# Shaping a minibinder against an archaeal zinc protease

The target is an archaeal protein described as an ATP-dependent zinc protease, and the sequence used here may represent one domain of it. The site in question spans a helix, the loop that follows it and several neighbouring strands, with a mixture of hydrophobic side chains, charged groups and exposed backbone.

Target sequence: MDDSRKKIIGLVELIRVIGKKKSVLKKALVDTGATRTCVDMKLAGRVGLGPVVSSVRIKNKRGHAGYDRRPVVKGIVEIQGLRIPLEMSLEDRSHMAYKVLLGRDALFGKFIVDVSRTHSSNKIKDTN

The starting binder has 63 residues and three helices: MKKIKFSKEDKYIYKFFKKYIKGMSKEEVKEFLDFLKSMGDFKNKKFKKVFKLLLKVVKKRLK

Computed backbone of the complex, before any changes:
């Protein structure tokens, strides 16, 4: 039975973000502390992620009044040849090194995270 | 507006995209227009009115 054979993913992984308009290769940061994968707003628009299906609240650190929400869009990411349909939150990551943060929703049941791997196992360059 | 049902979620999604659009150049807005059209398709019933209004915001920016 092969469902116990999870693939190994590092802390940075080269993935394909697949939308209605096109797909692009991006280095993604793997974050087991995040429940939901998030994607930069400009990248989402460029590849054509969607539709928006919901929104999520972002907790303030101290629980003070005022909160932020992020739209959630449908899309597909391909990781090591595995196509994973996801509902991803959007945010402005224009100033961040990684335009995609892979959360537990992308990893569950499919990947084991090897923290000793600090870069992509593929030689493919980030297409930006 | 006849008793329009703009939920709290609708308002937050509207404000999120409107703020983002406000920070864009005209060229960035043009690229974003196609994204909004796909979201404002009347087949996306849950947020249909939100994206219809956002399309007006974008079109005003492009005049």
């Amino acid at each position: 039975m092969d469902d116990s054979r999870k693939k190994i993913i590092g802390l940075v992984e080269l993935i394909r973000v697949i939308g209605k308009k096109k797909s692009v290769l991006k280095k993604a940061l793997v974050d087991t502390g995040a429940t939901r994968t998030c994607v930069d707003m400009k990248l989402a628009g460029r590849v054509g992620l969607g539709p928006v299906v919901s929104s999520v609240r972002i907790k303030n650190k101290r629980g003070h009044a005022g909160y932020d929400r992020r739209p959630v869009v449908k899309g597909i990411v391909e990781i090591q040849g595995l196509r994973i349909p996801l509902e991803m939150s959007l945010e402005d990551r224009s100033h961040m090194a990684y335009k995609v943060l892979l959360g537990r929703d992308a990893l569950f049941g499919k990947f084991i995270v090897d923290v000793s791997r600090t870069h992509s196992s593929n030689k493919i360059k980030d297409t930006n | 507006m006849k008793k329009i049902k703009f939920s709290k979620e609708d308002k937050y999604i509207y404000k999120f995209f409107k703020k983002y659009i406000k920070g864009m150049s005209k060229e960035e807005v043009k690229e974003f227009l196609d994204f909004l059209k796909s979201m404002g398709d009347f087949k996306n019933k849950k947020f249909k009115k939100v994206f219809k209004l956002l399309l007006k915001v974008v079109k005003k920016r492009l005049k």

All structures and effects on binding described here are predicted by computation, and none has been measured in a laboratory. Each round makes one or more replacements in the best design so far and is judged against it.

## The first helix and the target's strands

Round 1 combines E9A, E28R and N44S. The binder's Glu9 hydrogen-bonds to the side chain and backbone of target Ser55, its Glu28 forms a salt bridge with target Lys42, and its Asn44 rests on target Pro51. Predicted binding is greatly reduced, and the starting design is retained. The variant has no reliable bound pose. Alanine cannot make glutamate's hydrogen bonds, and arginine may repel Lys42, but the loss cannot be assigned to one replacement.

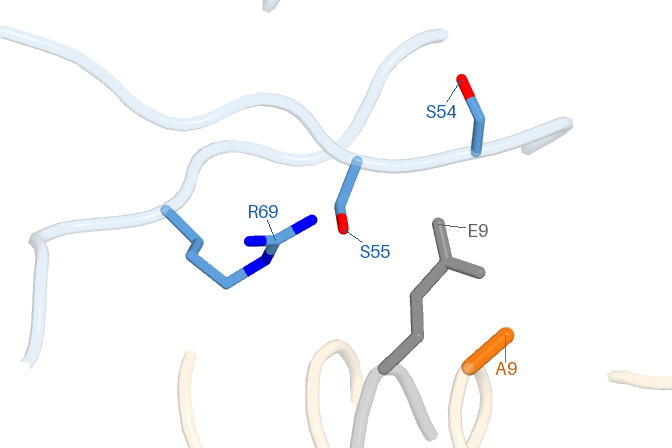
E9A beside target Ser54, Ser55 and Arg69, with the old side chain in gray, the new one in orange and target residues in blue. Each close-up shows one of several predicted models, with close polar atoms joined by dashes; some don't hold up in repeat predictions, and the text doesn't count them.

Round 2 makes F16T in the first helix, where the phenylalanine lies against target Met41, Arg70, Pro71 and Leu90. The variant scores below the starting design and cannot be placed on the target with confidence. Threonine, which is small, polar and branched close to the backbone, probably covers this largely nonpolar surface poorly.

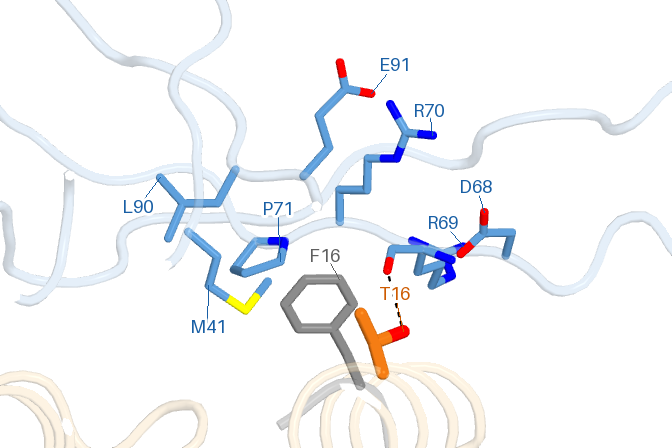
F16T among target residues including Met41, Arg70, Pro71 and Leu90.

Round 3 pairs Y12L with F47S. The binder's Tyr12 leans on target Arg69, while its Phe47, in the loop after the second helix, covers target Val52, Val53 and Ser54. The pair is disfavored by the calculation, and its position on the target is uncertain. Losing the loop's hydrophobic ring is a plausible cause, although this round does not separate the two replacements.

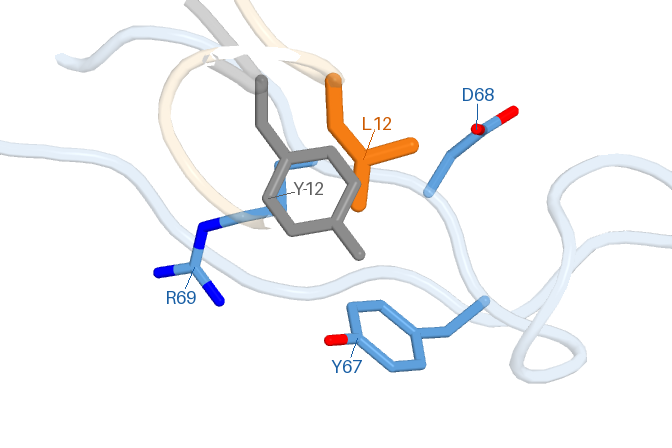
Y12L next to target Tyr67, Asp68 and Arg69.

Round 4 alters the first helix with Y12K, I13V and F16T. The original residues touch target Arg69, Ser55 and the patch around Met41 and Pro71, respectively. The combination is predicted to diminish binding and yields no dependable pose. F16T was already unfavorable alone, and a lysine near Arg69 may add charge repulsion.

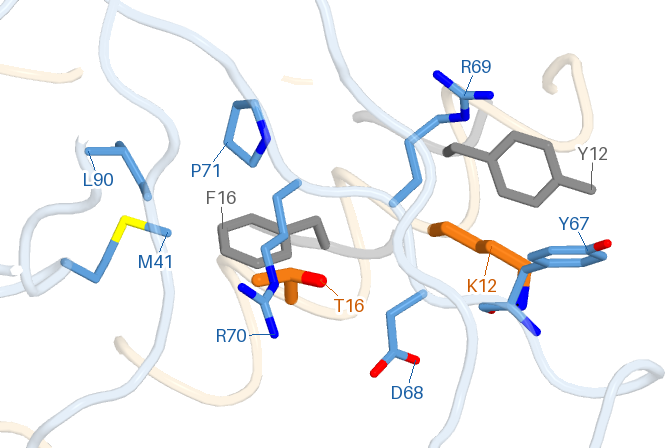
F16T and Y12K with target residues including Met41, Arg69, Arg70 and Pro71.

Round 5 tries F16M, exchanging the ring that meets target Met41, Arg70, Pro71 and Leu90 for a flexible hydrophobic chain. It scores far below the starting design, which remains the best design so far. No convincing complex emerges. Hydrophobic character alone appears insufficient here, and the breadth and rigidity of the ring may matter.

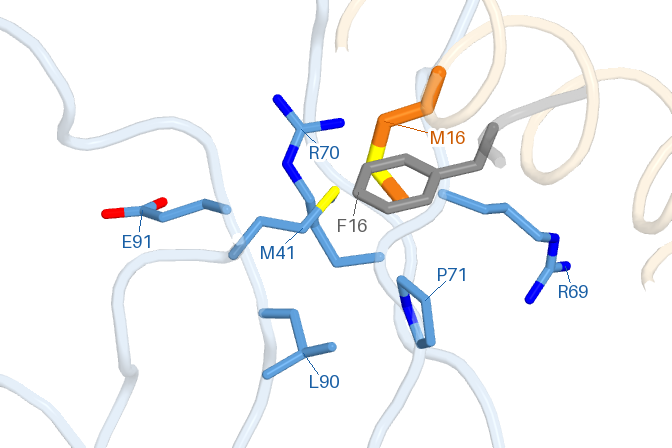
F16M near target Met41, Arg70, Pro71 and Leu90.

## The surfaces around the target's helix

Round 6 introduces F35Y in the binder's second helix, where phenylalanine sits against target Ala44 and Gly45. Predicted binding is greatly improved, and the replacement is carried forward. Tyr35 keeps those contacts, extends to target Gly48 and Leu49, and hydrogen-bonds to the backbone of Leu49. Small residues such as glycine and alanine let a ring approach the main chain closely. The added hydroxyl probably helps by finding a polar partner there without sacrificing the ring's packing.

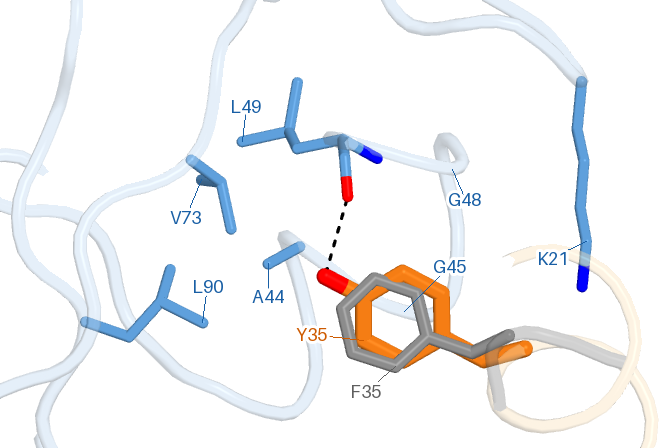
F35Y beside target Ala44, Gly45, Gly48 and Leu49.

Round 7 makes F16L in this new background, where the binder's Phe16 contacts target Met41, Arg70 and Pro71. The calculation strongly disfavors it, and it is dropped. With no trustworthy pose, the reason must be inferred: leucine suits a helix and is hydrophobic, so the missing feature is probably the large, flat aromatic face.

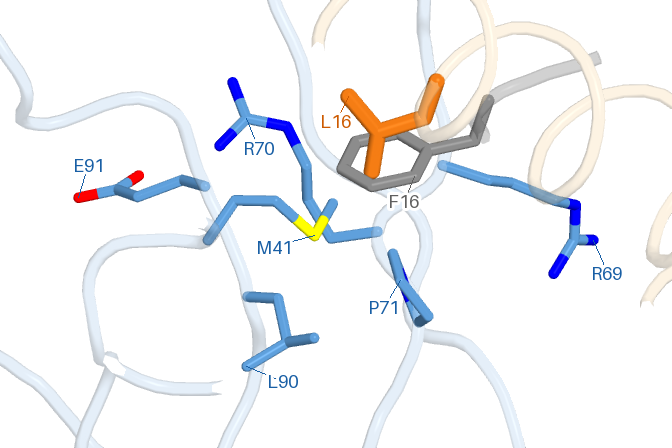
F16L with target Met41, Arg70, Pro71 and their neighbours.

Round 8 brings together K19R, F32Y and F42D. The binder's Lys19 has no persistent target contact, its Phe32 touches target Met41, and its loop residue Phe42 lies against target Lys20, Gly50 and Pro51. The set is predicted to boost binding, and all three replacements are kept. Tyr32 hydrogen-bonds to the backbone of Met41 and rests on both Met41 and target Gly45, whereas neither Arg19 nor Asp42 engages the target steadily. The new hydrogen bond is an attractive explanation because it echoes Tyr35, but its contribution is not isolated.

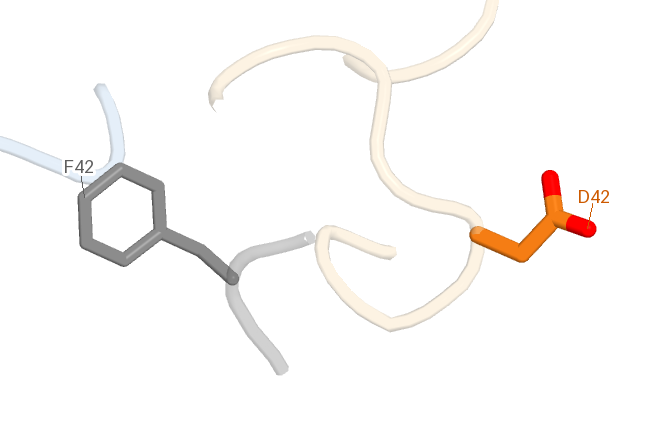
F42D, with the earlier binder superimposed on the new pose and no target residue near enough to be drawn.

## The binder's loop and the flanking aromatic contacts

Round 9 combines F16K and F47M. These remove the ring facing target Met41, Arg70 and Pro71 and the ring spanning target Val52 to Ser54. The variant scores far below the best design so far and has no well-defined bound position. Burying a charged lysine in a nonpolar patch is likely to be costly, though the methionine may contribute too.

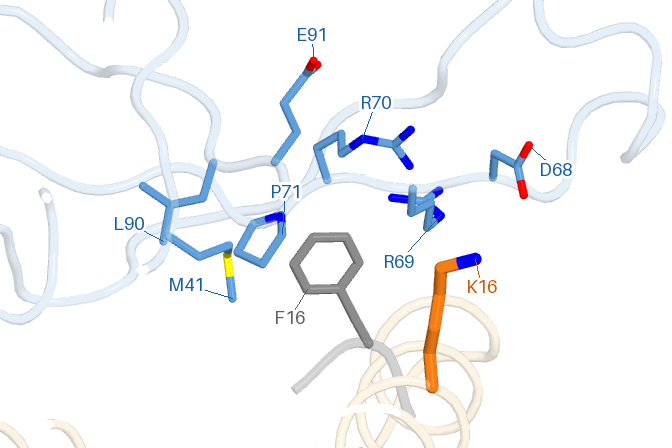
F16K, with the variant superimposed on the earlier design's pose, near target Met41, Arg70, Pro71 and Leu90.

Round 10 makes D41A and F47L. The binder's Asp41, in the second helix, has no regular partner on the target, while its Phe47 covers target Val52, Val53 and Ser54. Predicted binding is sharply reduced, so neither is kept. Leu47 reaches only Val52, and Ala41 makes no lasting contact. A new hydrogen bond from binder Asn44 to the backbone of Val52 does not compensate. Reduced coverage of the strand is the likeliest explanation, although an effect of D41A on the binder itself cannot be excluded.

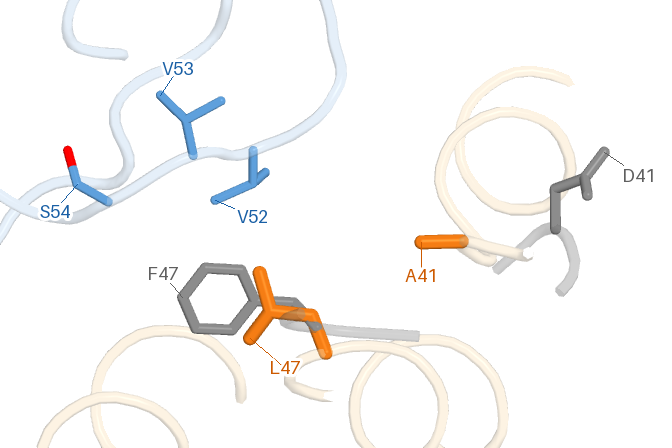
F47L and D41A with target Val52, Val53 and Ser54.

Round 11 tests Y20L alone. This tyrosine in the first helix touches target Met41 and Asp92 and hydrogen-bonds to the backbone of target Lys42. The replacement is predicted to diminish binding and is set aside. Leu20 contacts Met41 and Lys42 but loses Asp92 and the hydrogen bond. Elsewhere, binder Phe16 picks up target Leu90, and binder Met24 meets Lys42. The shorter, branched leucine may be unable to span the space between Met41 and Asp92.

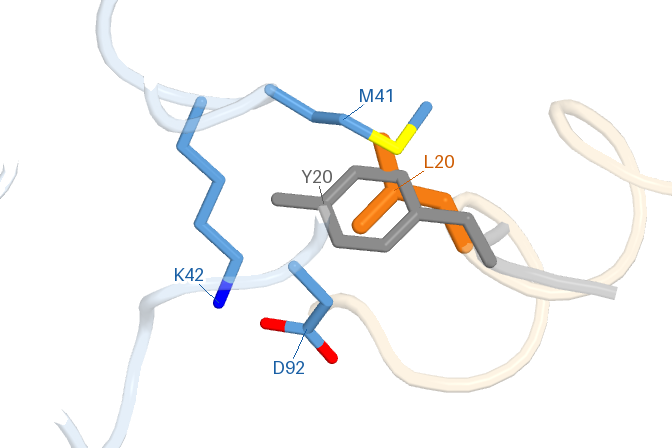
Y20L beside target Met41, Lys42 and Asp92.

Round 12 installs three leucines through E9L, Y35L and F47L. The binder's Glu9 hydrogen-bonds to target Ser55, its Tyr35 to the backbone of target Leu49, and its Phe47 lies along target Val52 to Ser54. This variant is heavily disfavored by the calculation, with no reliable pose to inspect. Leucine can supply neither side-chain hydrogen bonds nor an aromatic face, so several parts of the interface may suffer at once.

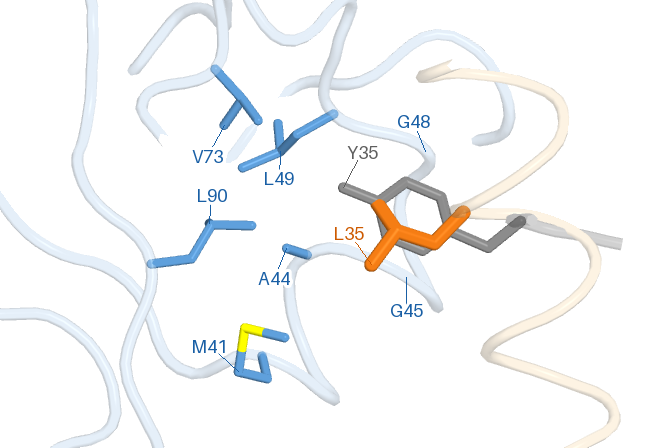
Y35L near target Ala44, Gly45, Gly48 and Leu49.

Round 13 pairs Y12L with K45N. The binder's Tyr12 rests on target Arg69, and its loop residue Lys45 has no consistent target contact. The pair scores above the best design so far and is carried forward. Leu12 still touches Arg69, which binder Glu9 and Ile13 now meet as well. In the binder's loop, Asn45 reaches target Val52 and Asp42 reaches target Pro51. Meanwhile, Glu9 gives up its packing on target Ser55 and its bond to that residue's backbone, and binder Phe47 loses target Val53.

The gain may come from this resettling of the interface, and neither replacement can be credited alone. The tolerance of Leu12 here does suggest that F47S was the main liability in round 3.

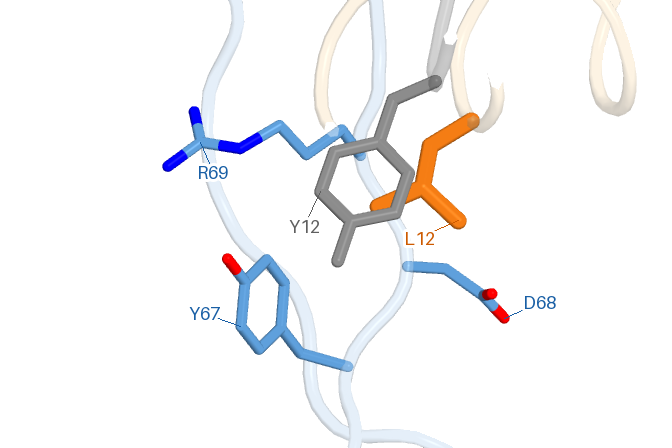
Y12L alongside target Tyr67, Asp68 and Arg69.

## Backbone hydrogen bonds and the charged rim

Round 14 combines F16I, at the patch formed by target Met41, Arg70 and Pro71, with Y35Q, where tyrosine covers the end of the target's helix and bonds to the backbone of Leu49. Predicted binding falls steeply, and the complex cannot be modelled with confidence. Glutamine can form hydrogen bonds but lacks tyrosine's reach and ring, while isoleucine is another nonaromatic substitute for Phe16. Either could account for the loss.

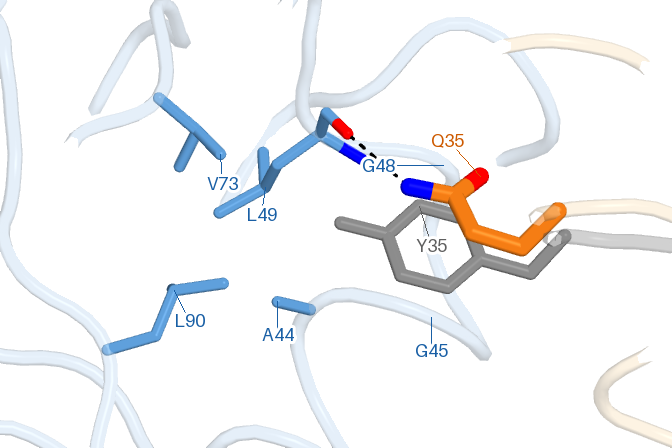
Y35Q with target Ala44, Gly45, Gly48 and Leu49.

Round 15 makes Y32L and N45F. The binder's Tyr32 bonds to the backbone of target Met41 and lies against Met41 and Gly45, while its Asn45 touches target Val52. Together the replacements are predicted to diminish binding greatly, and both are discarded. Leu32 only grazes Met41, and Phe45 makes scant contact with target Pro51 and Val52. Binder Phe16 gains target Leu90 and Glu91, and binder Tyr20 gains packing on target Lys42, without making up the difference. Weaker contact at both altered positions probably contributes, showing that a larger side chain need not pack better.

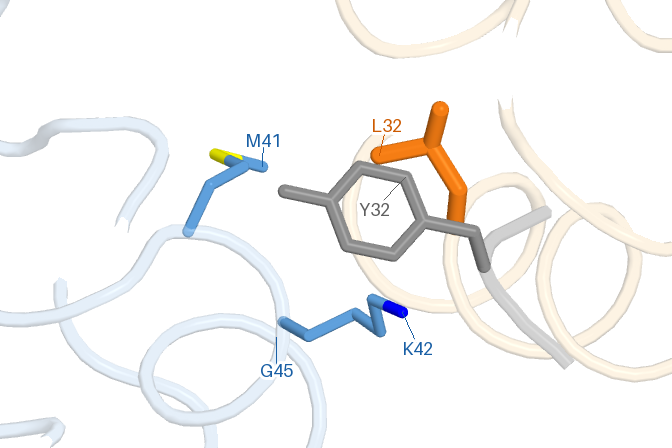
Y32L next to target Met41, Lys42 and Gly45.

Round 16 tries Y20M, again replacing the tyrosine that touches target Met41 and Asp92 and bonds to the backbone of target Lys42. Predicted binding is essentially unchanged, and tyrosine stays. Met20 lacks the hydrogen bond but still reaches both Met41 and Asp92. Binder Ile13 also gains target Arg70, and binder Phe16 gains target Leu90 and Glu91. Comparison with leucine in round 11 suggests that reach matters more here than the hydrogen bond, although the two backgrounds differ.

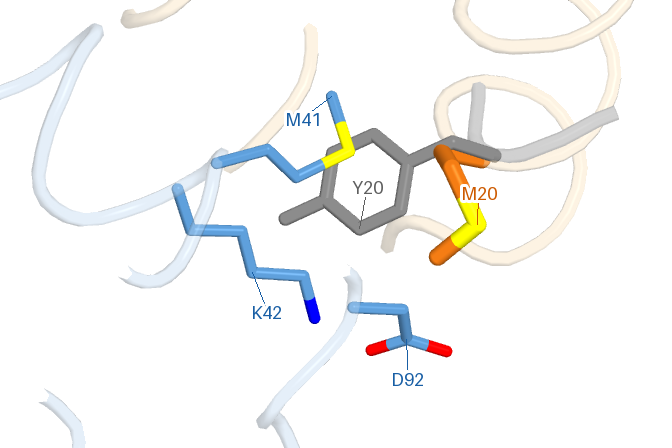
Y20M beside target Met41, Lys42 and Asp92.

Round 17 combines E9L and E28D. The binder's Glu9 now hydrogen-bonds to target Ser55 and forms a salt bridge with target Arg69, while its Glu28 pairs with target Lys42. The variant scores below the best design so far and is not adopted. Asp28 preserves its salt bridge, but Leu9 merely brushes Ser55. Binder Ile13 loses target Ser55, Arg69 and Pro71, while binder Asn45 gains target Pro51. The contacts point to E9L as the likelier cause, though it is not tested alone.

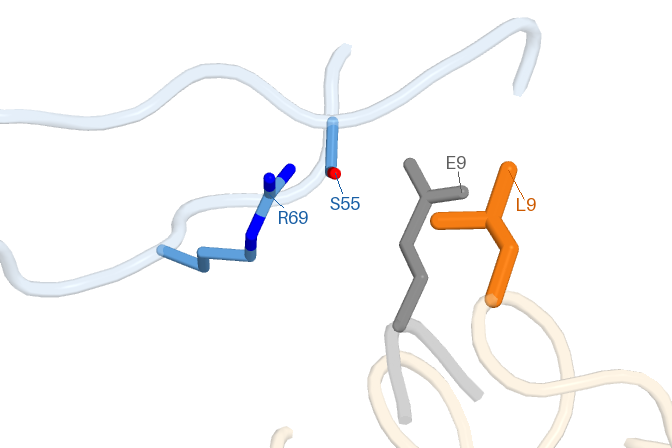
E9L near target Ser55 and Arg69.

## The interface as a whole

The best design overall comes from round 13. It carries Y12L, K19R, F32Y, F35Y, F42D and K45N, scores far above the starting design and has a confidently predicted interface. In its final model, binder Asp42 also forms a salt bridge with target Lys20, and binder Lys46 makes a backbone-to-backbone hydrogen bond with target Val52.

Final sequence: MKKIKFSKEDKLIYKFFKRYIKGMSKEEVKEYLDYLKSMGDDKNNKFKKVFKLLLKVVKKRLK

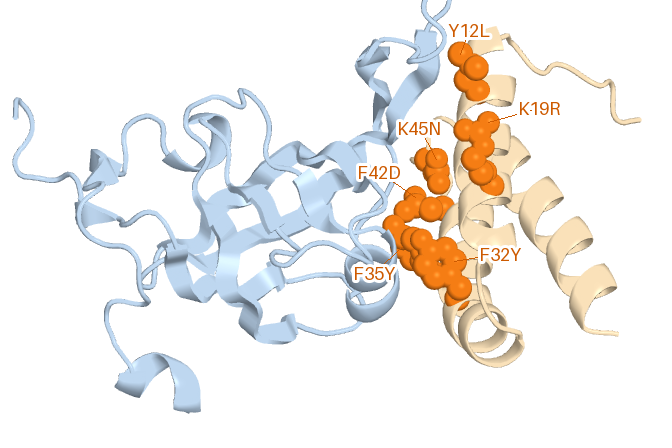
The final complex, with the target in pale blue, the binder in pale orange and side chains that differ from the start as orange spheres.

The predictions favor a binder that covers this target's nonpolar surfaces with aromatic rings. Binder position 16 calls for phenylalanine against target Met41, Arg70 and Pro71, since threonine, methionine and leucine each lower predicted binding on their own. Phenylalanine also appears preferable at binder position 47, over target Val52, although that evidence comes only from combined replacements.

Along the target's helix and the following loop, the predictions favor tyrosines that both pack and hydrogen-bond to exposed backbone. The case is clearest for binder Tyr35 with target Leu49, and suggestive for binder Tyr32 with target Met41. Binder position 20 accepts a long side chain, tyrosine or methionine, and position 12 can accommodate leucine. At the rim, the favored design keeps acidic residues at binder positions 9 and 28, opposite target Arg69 and Lys42.

The predictions argue against trading the rings at binder positions 16, 32, 35 and 47 for nonaromatic side chains, shortening position 20 to leucine, or removing or reversing the negative charges that face the target's basic residues.